Our target is an antitoxin of the HicB family, part of a type II toxin-antitoxin system from the Terrabacteria group. The site we are looking at combines a helical surface, where acidic and hydrophobic side chains mingle, with neighboring strands and loops.

Here is the target: MKTKTREAKTLKDYLKFQYPITLYPEIEGGYTVEIKELPGCITQGETLEEALEMIEDAKTAWITVNLELGNPIPLPSTERKYSGRFVVRLPSTLHQQLAEEAERNGVSLNQMVSTLLAERHGKNSRL

And here is our starting binder, a nanobody: QVQLVESGGGLVRTGGSLRLSCAASGSTSLIQAMKWYRQAPGLQREWIATITRSGSVYYASSVEGRFTGSRENEETVYLYLNNLEPEDTAVYYCEVRLFLTLESYWGQGTQVTVSS

This is the structural model for those sequences.
Amino acid sequence: MKTKTREAKTLKDYLKFQYPITLYPEIEGGYTVEIKELPGCITQGETLEEALEMIEDAKTAWITVNLELGNPIPLPSTERKYSGRFVVRLPSTLHQQLAEEAERNGVSLNQMVSTLLAERHGKNSRL
Amino acid sequence: QVQLVESGGGLVRTGGSLRLSCAASGSTSLIQAMKWYRQAPGLQREWIATITRSGSVYYASSVEGRFTGSRENEETVYLYLNNLEPEDTAVYYCEVRLFLTLESYWGQGTQVTVSS
Repeated sequence: MKTKTREAKTLKDYLKFQYPITLYPEIEGGYTVEIKELPGCITQGETLEEALEMIEDAKTAWITVNLELGNPIPLPSTERKYSGRFVVRLPSTLHQQLAEEAERNGVSLNQMVSTLLAERHGKNSRL
Repeated sequence: QVQLVESGGGLVRTGGSLRLSCAASGSTSLIQAMKWYRQAPGLQREWIATITRSGSVYYASSVEGRFTGSRENEETVYLYLNNLEPEDTAVYYCEVRLFLTLESYWGQGTQVTVSS
């Protein structure tokens, strides 16, 4: 019966994805390493080579546990594609206000909107 | 909880050999790696070797070529100490670290004494 469920991704499927890793050299020696896109997937090694093997082991363990618990597993950012184009629906009065402001500032409406979104996103994303 | 028991220490003459073992028990399913350290009197604890889950072994430069680590199974590792010198006299400790929680567990240690 194929009518009910698409086949779920397995551990083997997830291990084919390339998740970026982040290495933090420690002042006292050794490395902390994590996969930021898999929250809590973090380990340490005494040498760089050890740390790189340890994070691969940690990735395997992280995915295994989360599959067993039924938790969603994030795909790496390289597997998501975004064109940069989307449609926004606005009240007509706001559309007019933004268009007039863009004209006063000598930019296109698209440029005005892009700038406002980037500014607001920057305020909310304070590191 | 994980408990670790080291064994195999003892008194040996210079040039001799010993096999240390570390056995883990308790909640061992998340053990990432088993590591060996040693601490000589008056000195700081020194990392010796890491034995990964896959059985790869990484060594400190001070012991590479003389010491060999191996994994028997998920809970038991060995450290073979060869060509021992008096400077190798120390208490040898096993440590494990768990995936995800990063908790560390240590054994009580086993004494190695190398006589001239």

Residues are numbered sequentially along each chain, not by an antibody scheme. Every structure and outcome here is a prediction, with no binding measurements behind it. We build each mutant from the best design so far, the working design, and compare the two.

## Mutant 1: T50H

We begin in CDR2, where the binder's Thr50 rests against the target's Glu50 and hydrogen-bonds to it. Replacing it with histidine is computed to be strongly unfavorable. No reliable binding pose emerges, so we can only suspect that the ring is too bulky to reproduce threonine's fit. We keep threonine.

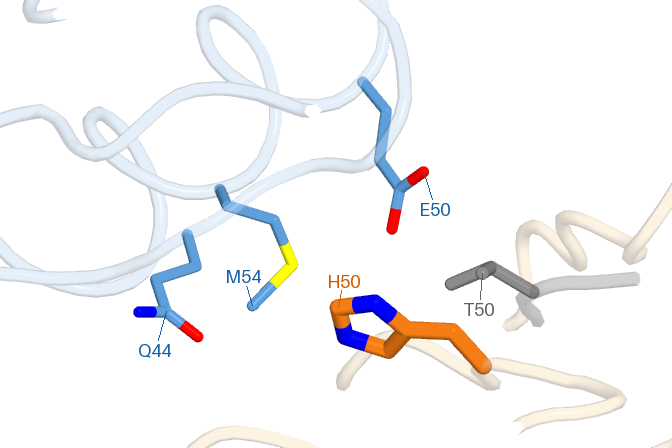
T50H near the target's Gln44, Glu50 and Met54, with the old side chain in gray, the new one in orange and target residues in blue. The close-ups each come from a single predicted structure, whose polar contacts are dashed; a bond that most other predictions lack is treated as absent in the text.

## Mutant 2: Q32L

In CDR1, Gln32 hydrogen-bonds to the target's Thr43 and leans on its Met54. With leucine here, the nanobody is predicted to bind more weakly. Its placement is uncertain, but leucine's side chain cannot form hydrogen bonds, which may account for the loss. Glutamine stays.

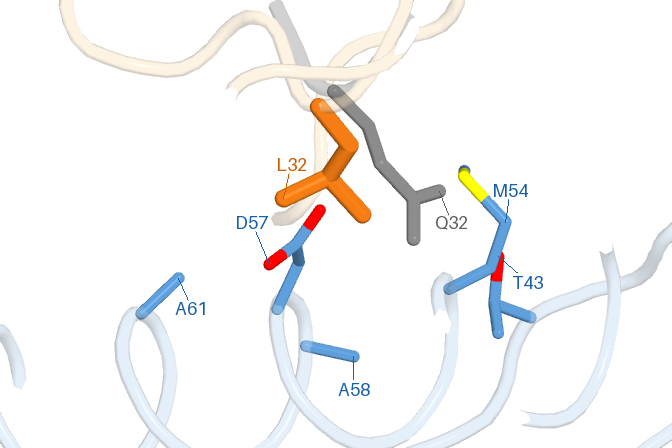
Q32L, with the target's Thr43, Met54 and Asp57.

## Mutant 3: L100I

Now to CDR3, where Leu100 touches the target's Trp62 and Val65. The isoleucine replacement leaves predicted binding about the same, so we retain leucine. Isoleucine reaches Trp62 but no longer Val65, and apparently that is hydrophobic contact enough to match its isomer.

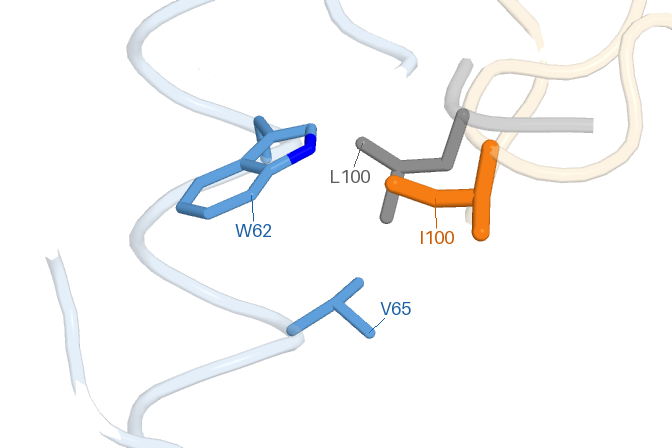
L100I beside the target's Trp62 and Val65, with the old binder laid onto the new pose.

## Mutant 4: T50I

This replacement puts isoleucine in place of Thr50, the hydrogen-bond partner of the target's Glu50. The modelled interface deteriorates sharply, and we set the mutant aside. There is no dependable pose to inspect, though a larger, oily group with no hydroxyl is plausibly a poor neighbor for a carboxylate.

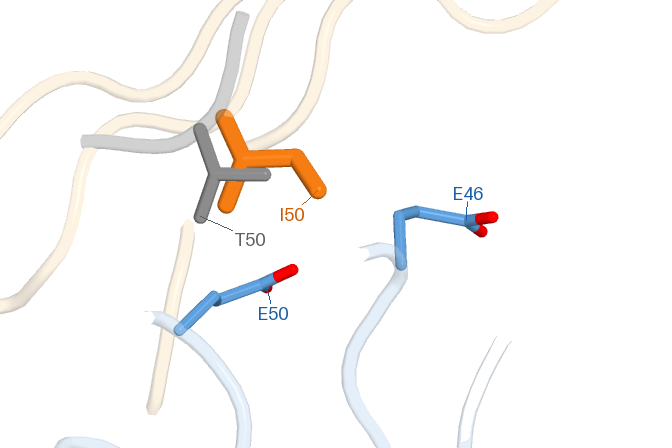
T50I, with the target's Glu46 and Glu50.

## Mutant 5: A33Y

The binder's Ala33, in CDR1, sits against the target's Met54. Exchanging it for tyrosine is predicted to weaken binding, so alanine remains. The complex cannot be modelled with confidence; my guess is that a spot suited to a methyl group has little room for an aromatic ring.

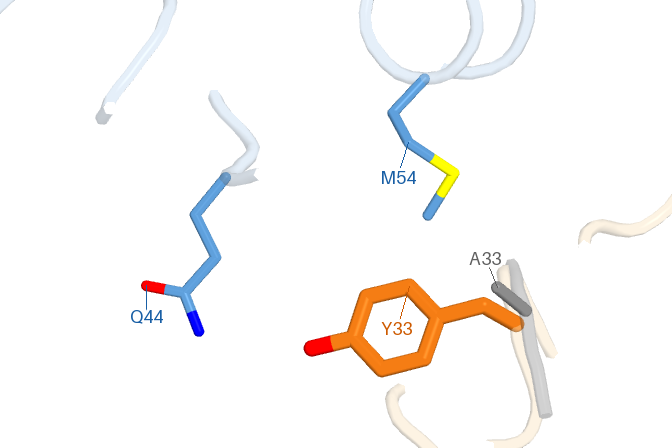
A33Y near the target's Gln44 and Met54.

## Mutant 6: L100Y

What happens if Leu100, lying against the target's Trp62 and Val65, becomes tyrosine? The replacement is computed to be roughly neutral, and we do not adopt it. Tyrosine keeps the contact with Trp62 and gives up Val65. A ring seems to fit here, although this one brings no net gain.

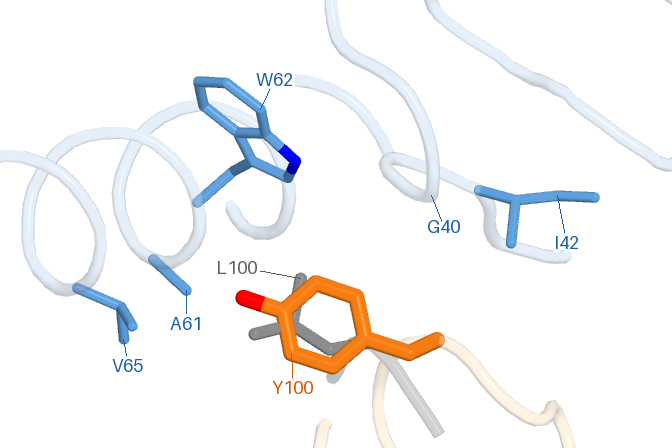
L100Y, with the target's Ala61, Trp62 and Val65.

## Mutant 7: L100F

Next, phenylalanine takes the place of Leu100, beside the same Trp62 and Val65 of the target. This mutant is predicted to bind more tightly and becomes the working design. Phe100 keeps both contacts and adds the target's Ala61. A broad, wholly nonpolar ring probably covers this patch better than leucine or isoleucine, without having to accommodate tyrosine's hydroxyl.

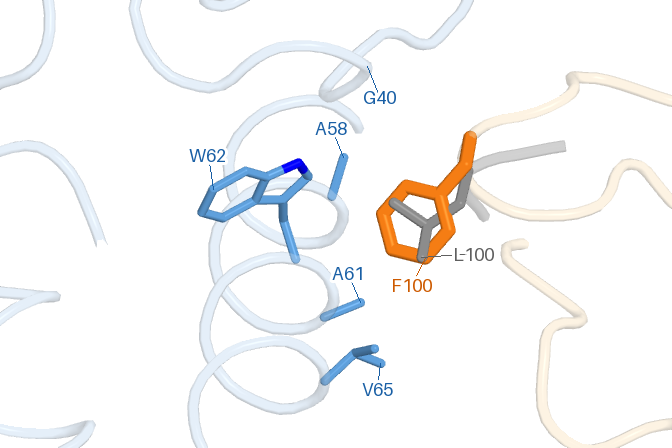
L100F near the target's Ala61, Trp62 and Val65.

## Mutant 8: K35R

In the working design, Lys35 of CDR1 forms salt bridges with the target's Glu46 and Glu50. When it becomes arginine, the modelled interface improves greatly, and we carry Arg35 forward alongside Phe100.

Arginine keeps the bridge to Glu50, drops the one to Glu46 and hydrogen-bonds to the backbone of the target's Gln44. Elsewhere, the binder's Thr52 now touches the target's Met54, and the binder's Arg53 pairs with the target's Asp57. Since the charge is unchanged, the benefit likely comes from the reach and shape of the guanidinium group, which can serve a carboxylate and a backbone carbonyl at once.

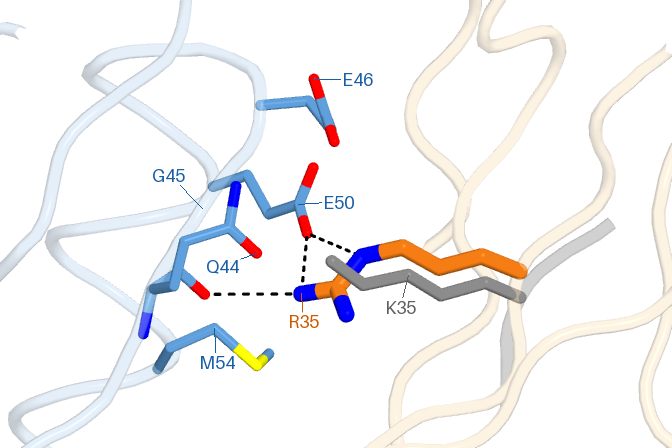
K35R, with the target's Gln44, Glu46 and Glu50.

## Mutant 9: T50K

Here lysine replaces Thr50, which is still hydrogen-bonded to the target's acidic Glu50. The mutant is predicted to bind much more weakly, and we drop it. Opposite charges are evidently not enough. Without a trustworthy pose, I can only suggest that lysine is too long for this spot, especially with the binder's Arg35 already engaging that glutamate.

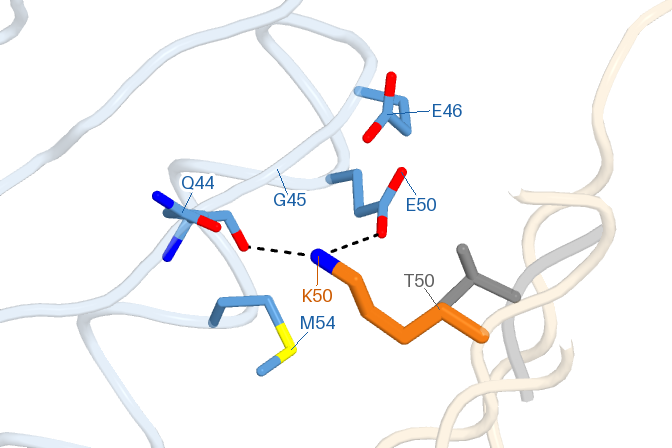
T50K near the target's Glu46, Glu50 and Met54.

## Mutant 10: Q32R

The binder's Gln32 now hydrogen-bonds to the target's Thr43 and to the backbone of its Met54, while also resting on that methionine. An arginine replacement is computed to be unfavorable, so we stay with glutamine.

Arg32 trades those contacts for a salt bridge with the target's Asp57. Meanwhile the binder's Arg53 and Phe99 lose touch with Asp57, and Phe100 leaves the target's Ala61. Taken with the leucine result, this suggests that the position needs both glutamine's size and its hydrogen bonding.

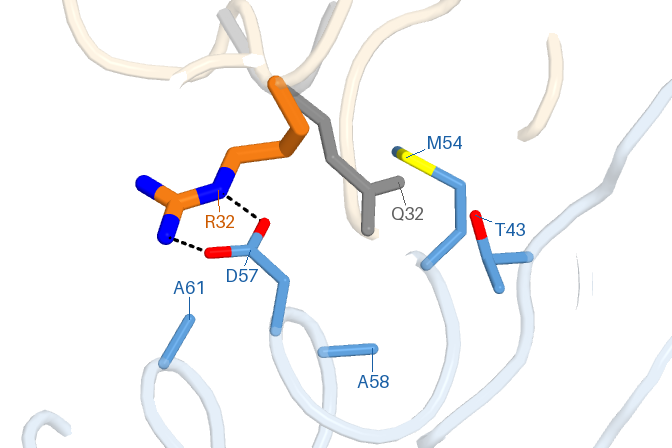
Q32R beside the target's Thr43, Met54 and Asp57.

## Mutant 11: T52Y

Thr52, in CDR2, hydrogen-bonds to the target's Glu53 and nestles against both Glu53 and Met54. Tyrosine here is predicted to weaken binding considerably, and the working design stands.

The ring still touches both residues, but neither it nor the binder's Ser54 hydrogen-bonds to Glu53. New contacts from the binder's Arg35 and Arg97, to the target's Glu46 and Met54 respectively, do not compensate. The bulk probably disturbs the small hydroxyl groups gathered around Glu53.

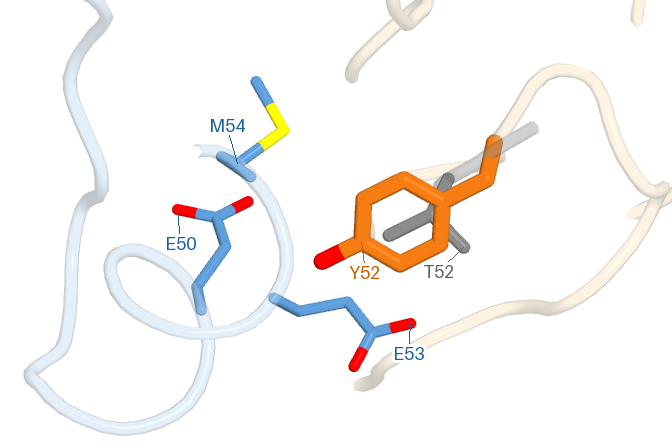
T52Y, with the target's Glu50, Glu53 and Met54.

## Mutant 12: F100Y

In the current model, the binder's Phe100 lies on the target's Ala61 and Trp62. We add a hydroxyl by making it tyrosine, and the modelled interface deteriorates. Tyr100 hydrogen-bonds to the backbone of Ala61 but loses the close packing against both residues. That bond seems a poor exchange for nonpolar contact, and we keep phenylalanine.

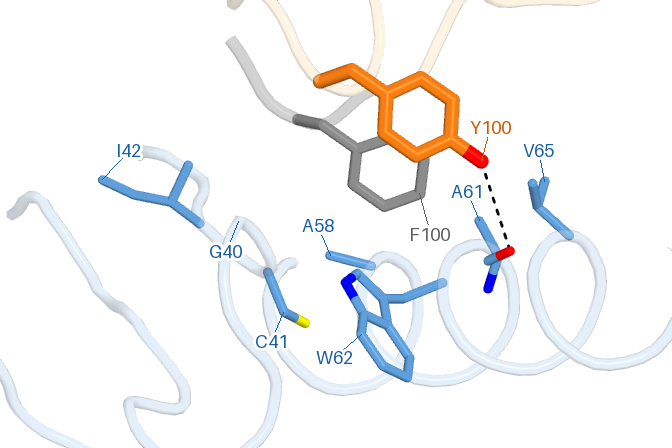
F100Y near the target's Ala61, Trp62 and Val65.

## Mutant 13: F100I

Now isoleucine replaces Phe100 against the target's Ala61 and Trp62. This is computed to be highly unfavorable, so the ring stays. Ile100 loses both contacts and merely grazes the target's Gly40, suggesting that it cannot span the patch. Isoleucine matches leucine in the starting design, and the contacts do not explain why it lets go of Trp62 in this background.

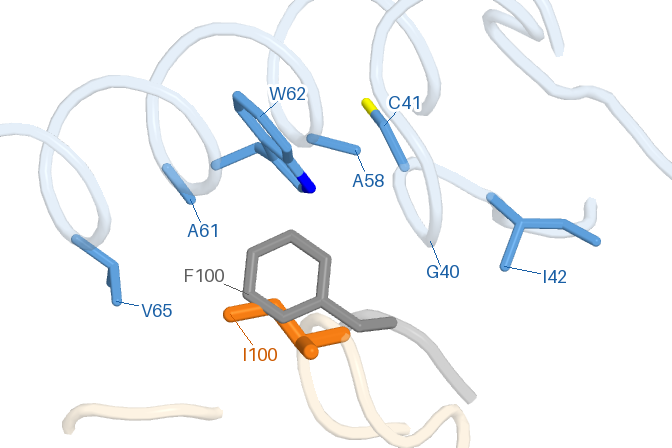
F100I, with the target's Gly40, Ala61 and Trp62.

## Mutant 14: V57T

The binder's Val57, in CDR2, has no consistent contact with the target. With threonine there, predicted binding is essentially unchanged, and we retain valine. Threonine finds no steady partner either. The salt bridge from the binder's Arg53 to the target's Asp57 disappears, which hints that it contributes little.

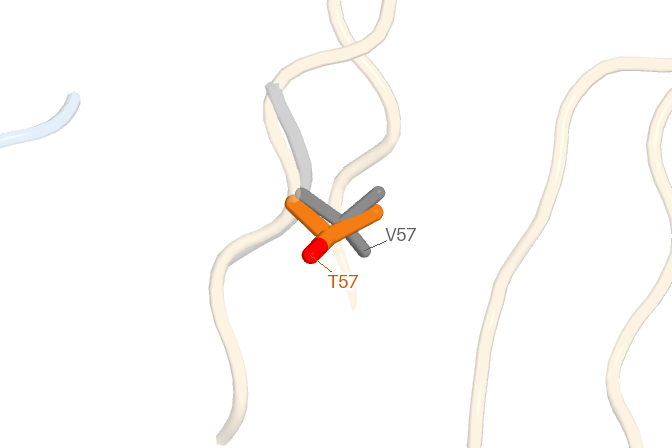
V57T, with no target residue close enough to be drawn.

## Mutant 15: F99Y

Phe99, in CDR3, lies along the target's helical Asp57, Ala58 and Ala61. Replacing it with tyrosine is predicted to strengthen binding, and Tyr99 joins Arg35 and Phe100 in the working design.

The ring keeps its contacts and adds a hydrogen bond to Asp57. The binder's Gln32 also bonds to that aspartate, while Arg53 releases it. Compare this with position 100: here the hydroxyl probably helps because it finds a polar partner without sacrificing the ring's packing.

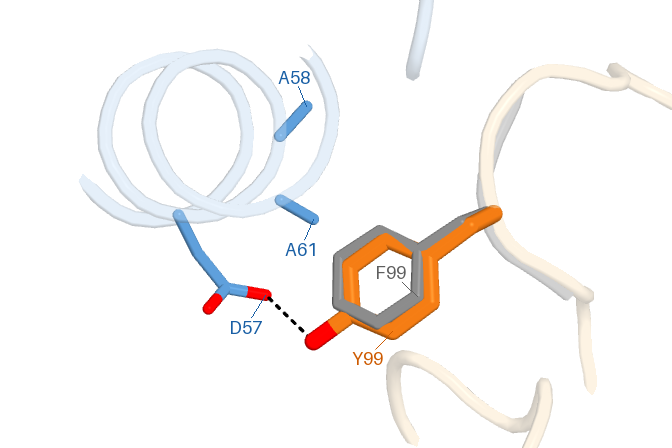
F99Y beside the target's Asp57, Ala58 and Ala61.

## Mutant 16: Y99E

Glutamate now replaces Tyr99, which hydrogen-bonds to the target's Asp57 and covers Asp57, Ala58 and Ala61. The nanobody is predicted to bind far more weakly, so tyrosine remains. Glu99 preserves only the packing against Ala61 and brings a negative charge close to Asp57. Repulsion and lost ring contacts likely both contribute, despite the return of the binder's Arg53 salt bridge.

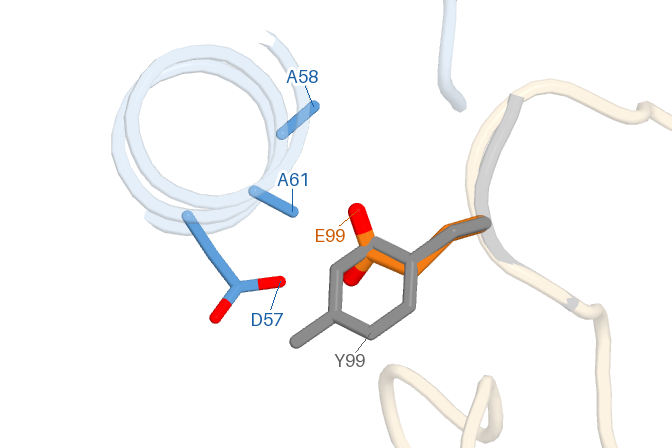
Y99E, with the target's Asp57, Ala58 and Ala61.

## Mutant 17: T50V

Consider valine in place of Thr50, which both touches and hydrogen-bonds to the target's Glu50. The replacement is computed to be unfavorable, and we keep threonine.

Val50 still touches Glu50, without the hydrogen bond. The binder's Arg35 gains a bridge to the target's Glu46, but its Tyr37, Arg97 and Leu102 lose packing against the target's Glu46, Gln44 and Thr32, respectively. Because valine nearly matches threonine's shape, the hydroxyl itself appears to matter. The heavier losses with histidine, isoleucine and lysine suggest that size matters too.

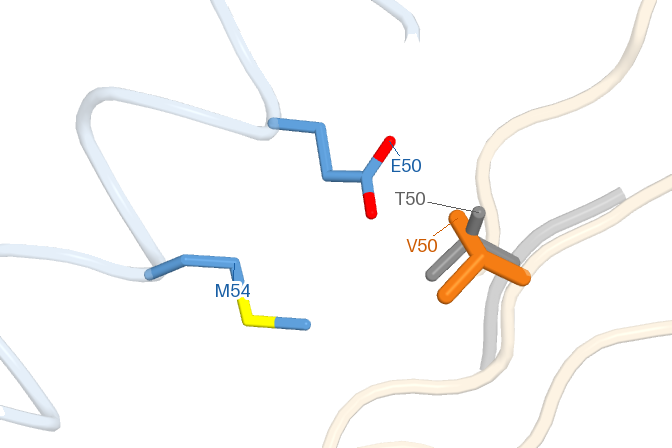
T50V near the target's Glu50 and Met54.

## What this target wants

Our best design carries K35R, F99Y and L100F, and is predicted to bind far more tightly than the starting nanobody, with a confidently modelled interface.

Here is its sequence: QVQLVESGGGLVRTGGSLRLSCAASGSTSLIQAMRWYRQAPGLQREWIATITRSGSVYYASSVEGRFTGSRENEETVYLYLNNLEPEDTAVYYCEVRLYFTLESYWGQGTQVTVSS

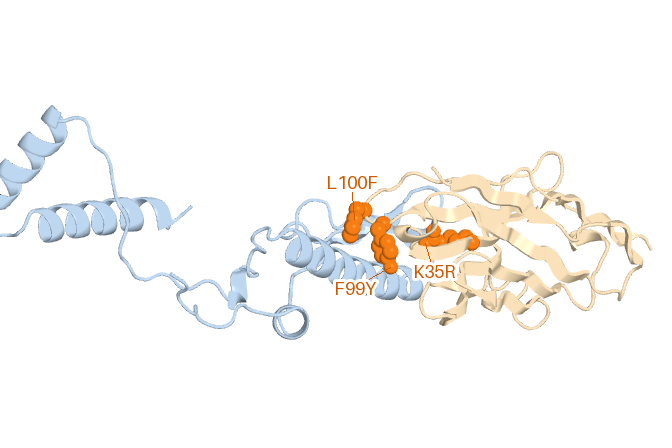
The whole final complex, with the target in pale blue, the binder in pale orange and the side chains that differ from the start as orange spheres.

The predictions favor meeting the target's acids with well-fitted hydrogen-bond donors. Its Glu50 is best served by the binder's Arg35 and Thr50, and its Glu53 by the binder's Thr52, accompanied by the untested Ser54, Ser56 and Tyr58. Against the target's Met54, they favor glutamine at binder position 32 and little alanine at 33. In CDR3, they favor two different rings: tyrosine at 99 for the target's Asp57, and phenylalanine at 100 for its Ala61 and Trp62.

They argue against extra bulk at binder positions 33, 50 and 52, losing the amide at 32 or the hydroxyl at 50, an acid at 99, and trading phenylalanine at 100 for a smaller or more polar side chain. Even on this acidic surface, added positive charge at 32 or 50 is computed to be unfavorable. What the predictions reward is a side chain that fits its space and makes its polar bonds while keeping the packing intact.